Mutations in a nanobody directed at a DUF4376 domain-containing protein from Lactobacillales

The starting design is a 114-residue nanobody (VHH) that lies against a mostly helical face of the target. All structures and binding effects described here come from computational prediction, not from laboratory tests.

Starting design: DVQLQESGGGLVQAGGSLRLSCAASGSGFSGFLNGWWRQAPGKEREFVARILSDGDTVLADSVKGRFTISIDSAENTLALQMNRLKPEDTAVYYCFAGGFNEYWGQGTQVTVSS

Target: MKIYIELKKLKNTLDYRILAEKMWFPGMELSHVGNTETFQESYELSLKWDKFLDSEEWNKKNSEFDPENIAVEPIRNQTILCCETKHVNILTVDKRALFIMVSELAKEVDGLISEDDMENWITANDFEKKHQAILNLTFEEANNISLKEDSVLAVINEPWESEV

Structure prediction before any mutation:
Amino acid sequence: MKIYIELKKLKNTLDYRILAEKMWFPGMELSHVGNTETFQESYELSLKWDKFLDSEEWNKKNSEFDPENIAVEPIRNQTILCCETKHVNILTVDKRALFIMVSELAKEVDGLISEDDMENWITANDFEKKHQAILNLTFEEANNISLKEDSVLAVINEPWESEV
Amino acid sequence: DVQLQESGGGLVQAGGSLRLSCAASGSGFSGFLNGWWRQAPGKEREFVARILSDGDTVLADSVKGRFTISIDSAENTLALQMNRLKPEDTAVYYCFAGGFNEYWGQGTQVTVSS
Repeated sequence: MKIYIELKKLKNTLDYRILAEKMWFPGMELSHVGNTETFQESYELSLKWDKFLDSEEWNKKNSEFDPENIAVEPIRNQTILCCETKHVNILTVDKRALFIMVSELAKEVDGLISEDDMENWITANDFEKKHQAILNLTFEEANNISLKEDSVLAVINEPWESEV
Repeated sequence: DVQLQESGGGLVQAGGSLRLSCAASGSGFSGFLNGWWRQAPGKEREFVARILSDGDTVLADSVKGRFTISIDSAENTLALQMNRLKPEDTAVYYCFAGGFNEYWGQGTQVTVSS
């Protein structure tokens, strides 16, 4: 999943750990690429909630869903930020996390947001209204939905499996 | 693609009841997050109720004890039972169906006269 942000302000004061705790929860086990300096100077960051270290429920599920990577990088000569997940179909907890990252970054850089490959642009406020059903979820609610989604997706056969 | 259609709105006297229904086309309410939101004239859209995949429900404080949310599996519909309606419940009510994609209905008007 890819979401784009207009980079209007070059100054970034966000702390990557504080951002990650907003995206998931305070005190979460975090893996990251980048640090405070490189994130604030270059907008390069990859964040991952180490859910198998933090969650007994995830650890016991033997899930095929690895922890999702949620990343930001500058593109088009540092005029656009690209926020992305590794997979197109992601769990609700990681979708919520992506939307929080996008909203926080767009407010920080005073930028518009595009969800359609930079064809249409909306304000951060309109983005939050559009996605308020996901953003209104607590972490616990989003995580509980995701535990159910994982069970359903694990039951969905690959196309070649149904040919036996 | 899912299309949502609300019904059951209308004019009701304060203290009355209404039942809103939301019918879904396509995959229906197969997602794990379904709910109702409302928007009064000149105000922002606000949360009313949601039902999660495990059957747990959450209601806004302003409607607790008066409203009930449910899914009718046989009819594949999302319902909002609204009791003891007040003038401040007057709004357009939107249904939401969530899964991998997010879908909103077009809304149904509820008007509560004093």

Numbering runs sequentially along each chain rather than following an antibody scheme. In the binder's CDR1, F32 rests against target K148, E149 and V152, and L33 against target L137. R50 in CDR2 forms a salt bridge with target E141, while the CDR3 backbone at G99 and F100 hydrogen-bonds to target K95. Framework residues W37 and W104 cover target Q132 and A133. Each candidate adds binder mutations to the incumbent, the best design up to that point.

(1) L52I/V58T alters CDR2, where L52 touches target I145 and V58 has no stable partner. Carrying these mutations, the binder is predicted to bind better than the starting design, and becomes the incumbent. I52 keeps the I145 contact, and T58 hydrogen-bonds to target E141. Elsewhere, binder E44 gains a salt bridge with target K129, and F100 reaches target I156. A hydroxyl beside the E141 carboxylate is a plausible benefit, although neither mutation is tested alone.

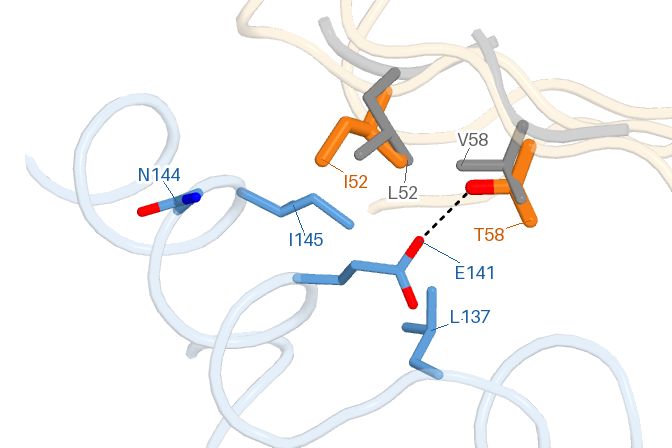
L52I/V58T with target L137, E141, N144 and I145, showing old side chains in gray, new ones in orange and target residues in blue. These views use one predicted model apiece and draw its polar contacts as dashes; a bond that most other predictions lack is treated as absent in the text.

(2) L33F/S53A replaces a leucine lying against target L137 and I145 and a serine beside target K148. The variant's predicted affinity is similar to that of the incumbent, which stays. F33 extends to target A133 and I134, and A53 still meets K148. The wider hydrophobic contact brings no net gain in this pairing.

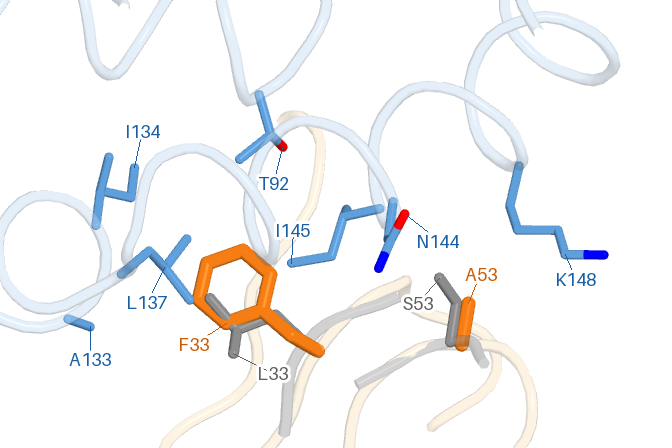
L33F/S53A with target A133, I134, L137, I145 and K148.

(3) L33Y/E102Y changes the same leucine together with CDR3 E102, which hydrogen-bonds to target H131 and touches I134. With this pair, the binder ends up with weaker predicted binding. Y102 preserves both contacts, while Y33 retains target L137 and I145 and hydrogen-bonds to the A133 backbone. The contacts do not explain the decline, though burying a hydroxyl among hydrophobic residues may carry a cost.

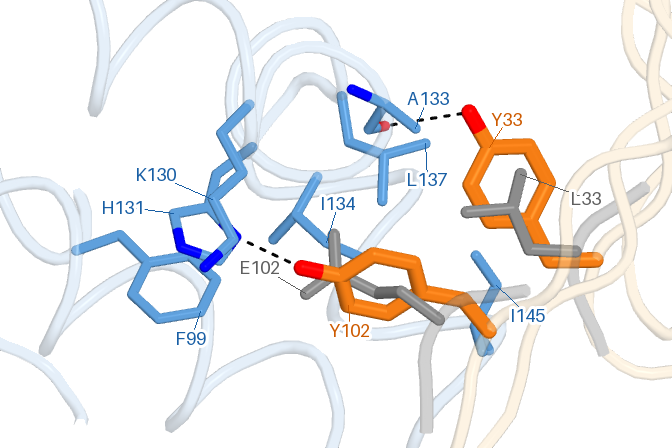
L33Y/E102Y with target H131, A133, I134, L137 and I145.

(4) L33F/G55V again replaces the leucine on target L137 and I145, along with a CDR2 glycine that makes no lasting contact. Carrying both, the binder is expected to bind better and becomes the incumbent. F33 adds target I134, whereas V55 finds no partner. Since candidate 2 also contains F33, either V55 helps indirectly, perhaps by restricting the loop, or S53A there offsets a gain from the ring.

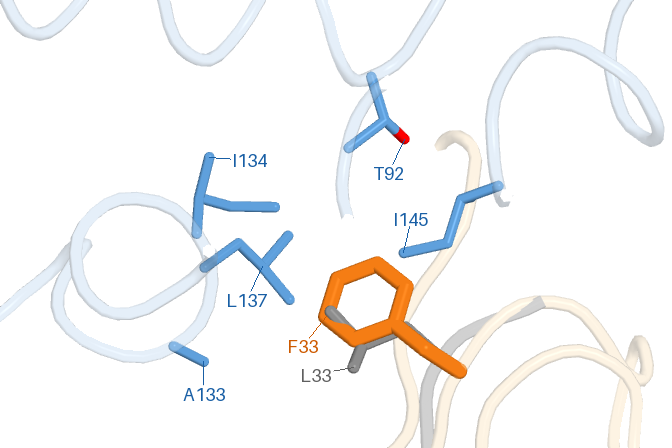
L33F with target T92, A133, I134, L137 and I145.

(5) G31E/F32D acts on CDR1, where the G31 backbone hydrogen-bonds to target K148 and F32 covers K148, E149 and V152. Predicted affinity for this variant is lower than the incumbent's. E31 loses the hydrogen bond, and D32 touches only E149, bringing like charges together. Repulsion and the loss of the aromatic ring probably both contribute.

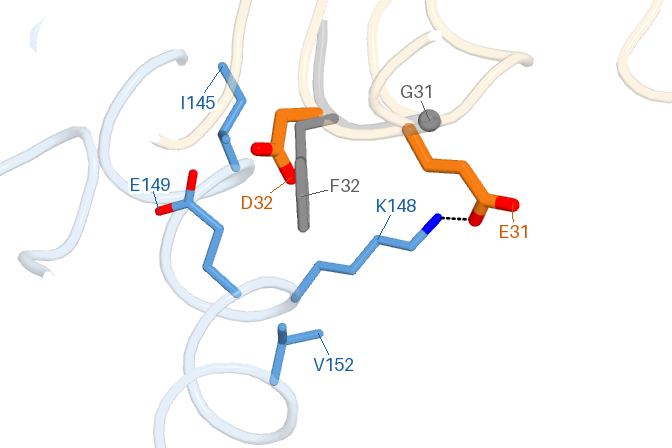
G31E/F32D with target I145, K148, E149 and V152.

(6) F100H/E102T changes two CDR3 residues: F100 lies against target E149, L153 and I156, and E102 engages target H131 and I134. Here the binder ends up binding far worse in the prediction. H100 keeps L153 and the backbone bond to target K95, and hydrogen-bonds to N89, but leaves E149 and I156. T102 only grazes I134, and binder R45 loses its hydrogen bonds to target Q132. The smaller, more polar ring probably covers this hydrophobic patch poorly, though T102 may share responsibility.

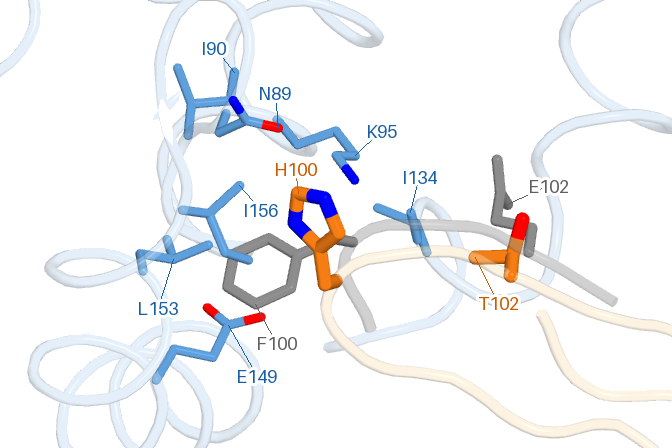
F100H/E102T with target N89, K95, I134, E149, L153 and I156.

(7) I52Y/E102F puts rings in place of I52, which touches target E141 and I145, and E102, the partner of target H131 and I134. Carrying them, the binder is predicted to bind worse than the incumbent. Y52 keeps the same neighbors, while F102 leans on target K95 and I134 without the H131 bond. Binder G99 loses its backbone bond to K95, suggesting that the new ring disturbs this anchor.

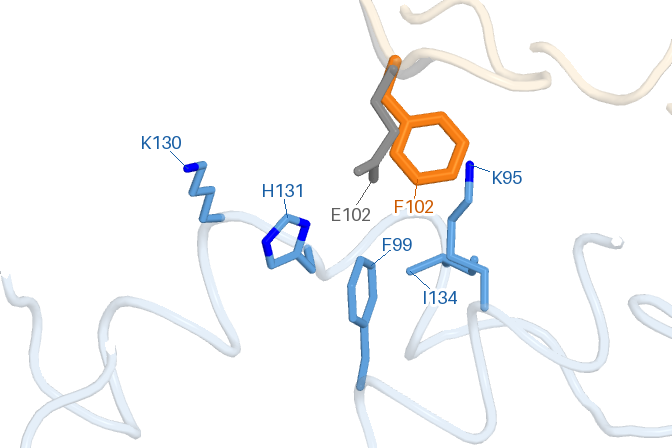
E102F with target K95, K130, H131 and I134.

(8) T58I/G99E replaces the threonine bonded to target E141 and the glycine whose backbone bonds to target K95. The variant's computed affinity is far lower. I58 has no hydroxyl and merely brushes E141, and E99 makes no persistent contact. Both hydrogen bonds disappear, the latter perhaps because the loop needs a backbone shape that glycine adopts most easily.

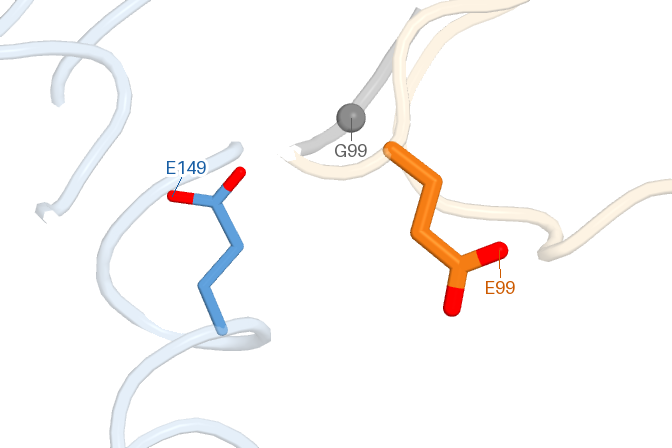
G99E with target E149.

(9) F33P/F96Y changes the ring spanning target I134, L137 and I145 and the CDR3 ring over target A133. As for this pair, the binder ends up with much weaker predicted binding. Y96 stays on A133, but P33 contacts target I145 and E149, the binder shifts, and its W37 leaves target Q132 and N136. Proline may both vacate the hydrophobic patch and distort CDR1, although the added hydroxyl at 96 could also matter.

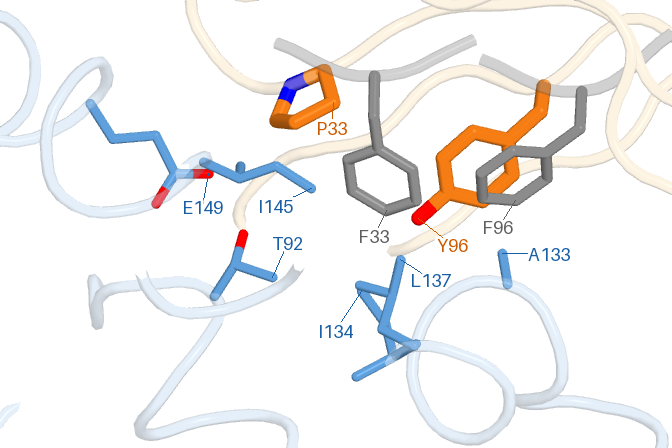
F33P/F96Y with target A133, I134, L137, I145 and E149.

(10) R50S/E102H replaces R50, which pairs with target E141, hydrogen-bonds to N136 and lies along L137, and E102, which meets target H131 and I134. Carrying these mutations, the binder is predicted to bind far worse. It can no longer be placed reliably on the target, so no new contacts can be assigned. Serine has neither arginine's reach nor its charge, making R50S the likelier, but unproven, cause.

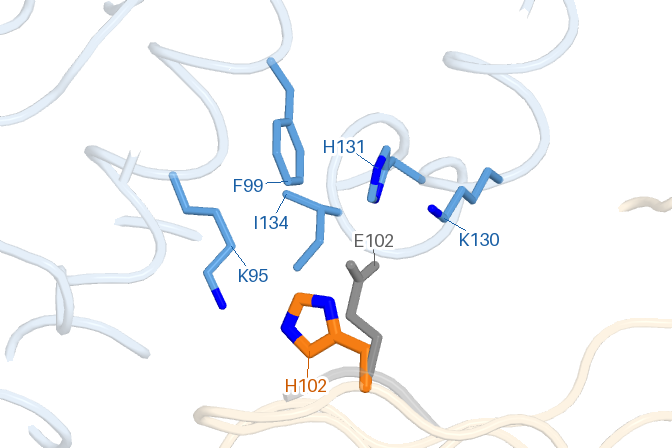
E102H, laid onto the incumbent's pose, with target K95, K130, H131 and I134.

(11) G99N/E102Y revisits the CDR3 residues that hydrogen-bond to target K95 and H131, respectively. Modelled affinity for the variant falls far below the incumbent's. Y102 maintains contact with H131 and I134, but N99 loses the K95 bond. Together with candidate 8, this suggests that position 99 accommodates a side chain poorly, though Y102 also appears in the weaker candidate 3.

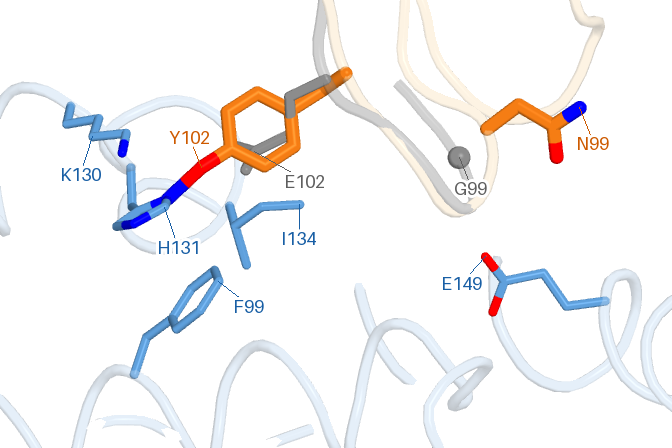
G99N/E102Y with target K130, H131, I134 and E149.

(12) F33M/S53R exchanges the ring on target I134, L137 and I145 and a serine in marginal contact with target K148. With these, the binder ends up binding far worse in the model. M33 retains only L137, R53 finds no partner, and binder R45 loses its bonds to target Q132. A flexible chain probably covers the patch less well, and arginine may be unwelcome near the positive K148.

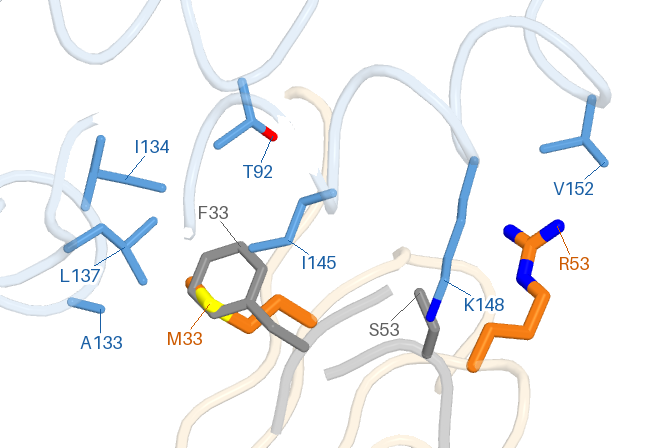
F33M/S53R with target I134, L137, I145 and K148.

(13) F32Y/S53Q changes the ring over target K148, E149 and V152 and the serine at the edge of K148. Carrying this pair, the binder is expected to bind worse. Y32 trades K148 for target I145, Q53 settles against K148, and binder F100 loses target E149. The added hydroxyl may displace the ring, but the contacts offer no clear explanation.

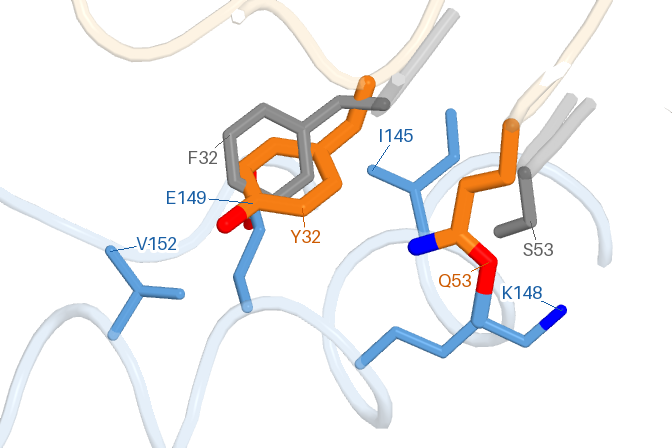
F32Y/S53Q with target I145, K148, E149 and V152.

(14) I52F/S53V enlarges the CDR2 residues beside target E141 and I145 and beside target K148, respectively. The variant has lower predicted affinity than the incumbent. F52 keeps the same partners and V53 rests on K148, so no lost contact accounts for the result. As in candidate 7, a ring at 52 may be too bulky.

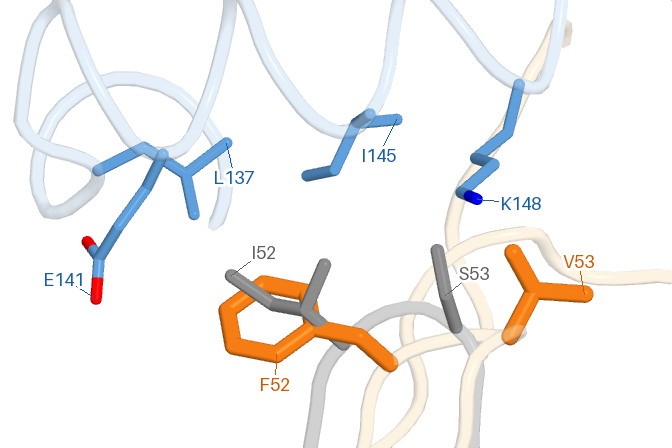
I52F/S53V with target L137, E141, I145 and K148.

(15) N34M/F96M replaces a CDR1 asparagine with no regular target contact and the ring over target A133. As for these mutations, the binder ends up with better predicted binding and becomes the incumbent. M34 remains out of contact and M96 only skims A133. Binder E102 loses target H131 and I134, and R45 loses a hydrogen bond to target Q132. The contacts do not explain the gain, which might arise from packing within the nanobody.

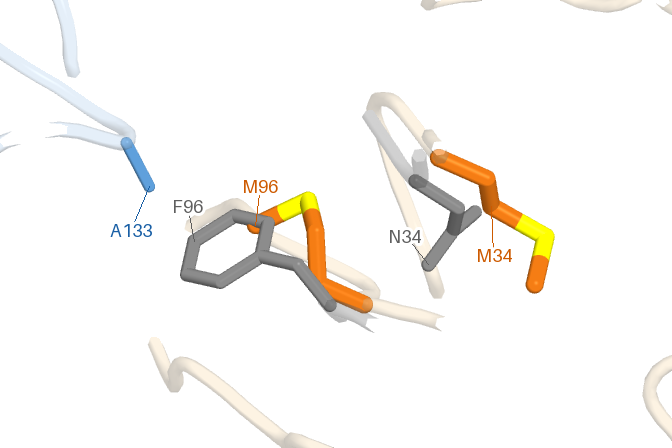
N34M/F96M with target A133.

(16) I52Q/F100E replaces I52, against target E141 and I145, and F100, now surrounded by target I90, E149, V152, L153 and I156. Carrying both, the binder is predicted to bind far worse. Q52 retains only I145, and E100 keeps only the backbone bond to target K95. A carboxylate is probably a poor match for a hydrophobic site bordered by E149, consistent with the decline that accompanies F100H.

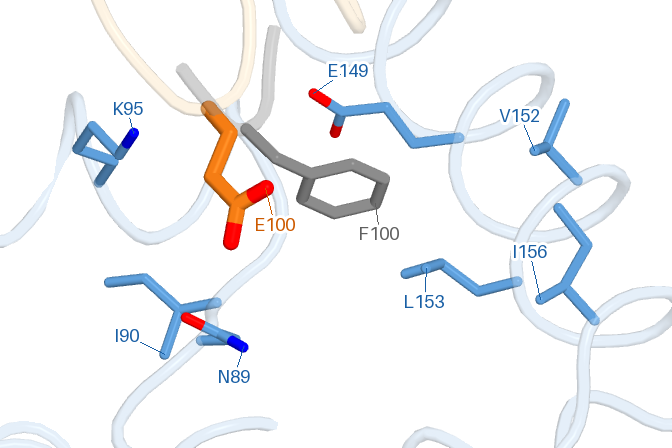
F100E with target I90, K95, E149, V152, L153 and I156.

The best design overall is candidate 15, which carries L33F/N34M/L52I/G55V/V58T/F96M. It is predicted to bind far better than the starting design, and its interface is modelled with confidence.

Final design: DVQLQESGGGLVQAGGSLRLSCAASGSGFSGFFMGWWRQAPGKEREFVARIISDVDTTLADSVKGRFTISIDSAENTLALQMNRLKPEDTAVYYCMAGGFNEYWGQGTQVTVSS

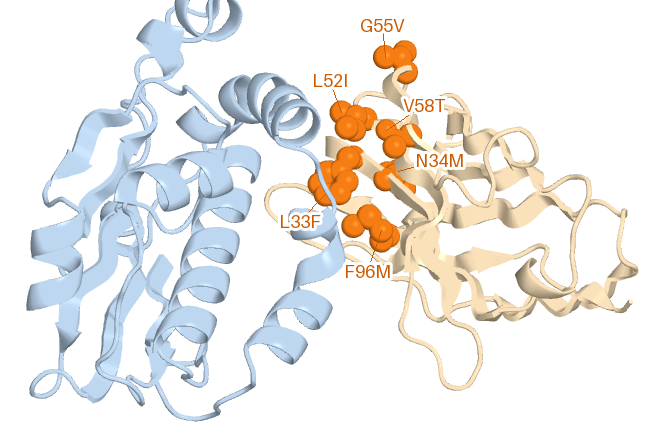
The final complex, with the target in pale blue, the binder in pale orange and side chains that differ from the start as orange spheres.

The predictions favor phenylalanine at three binder positions: F32 over target K148, E149 and V152, F33 across target I134, L137 and I145, and F100 among target I90, V152, L153 and I156. They also favor long, positive R50 and hydroxyl-bearing T58 at target E141, aliphatic I52 against target I145, a small residue at 53, and glycine at 99, preserving the backbone bond to target K95. In the framework, W37 covers target Q132, A133 and N136, and E44 pairs with target K129. M34, V55 and M96 accompany predicted gains with little or no direct contact.

The predictions disfavor acidic side chains near target E149, polar replacements for the three phenylalanines, proline or methionine at 33, and rings at 52. No replacement of E102 appears in an improved candidate, although its contacts are absent from the final design. Because every candidate changes two residues, these preferences remain inferences from paired mutations.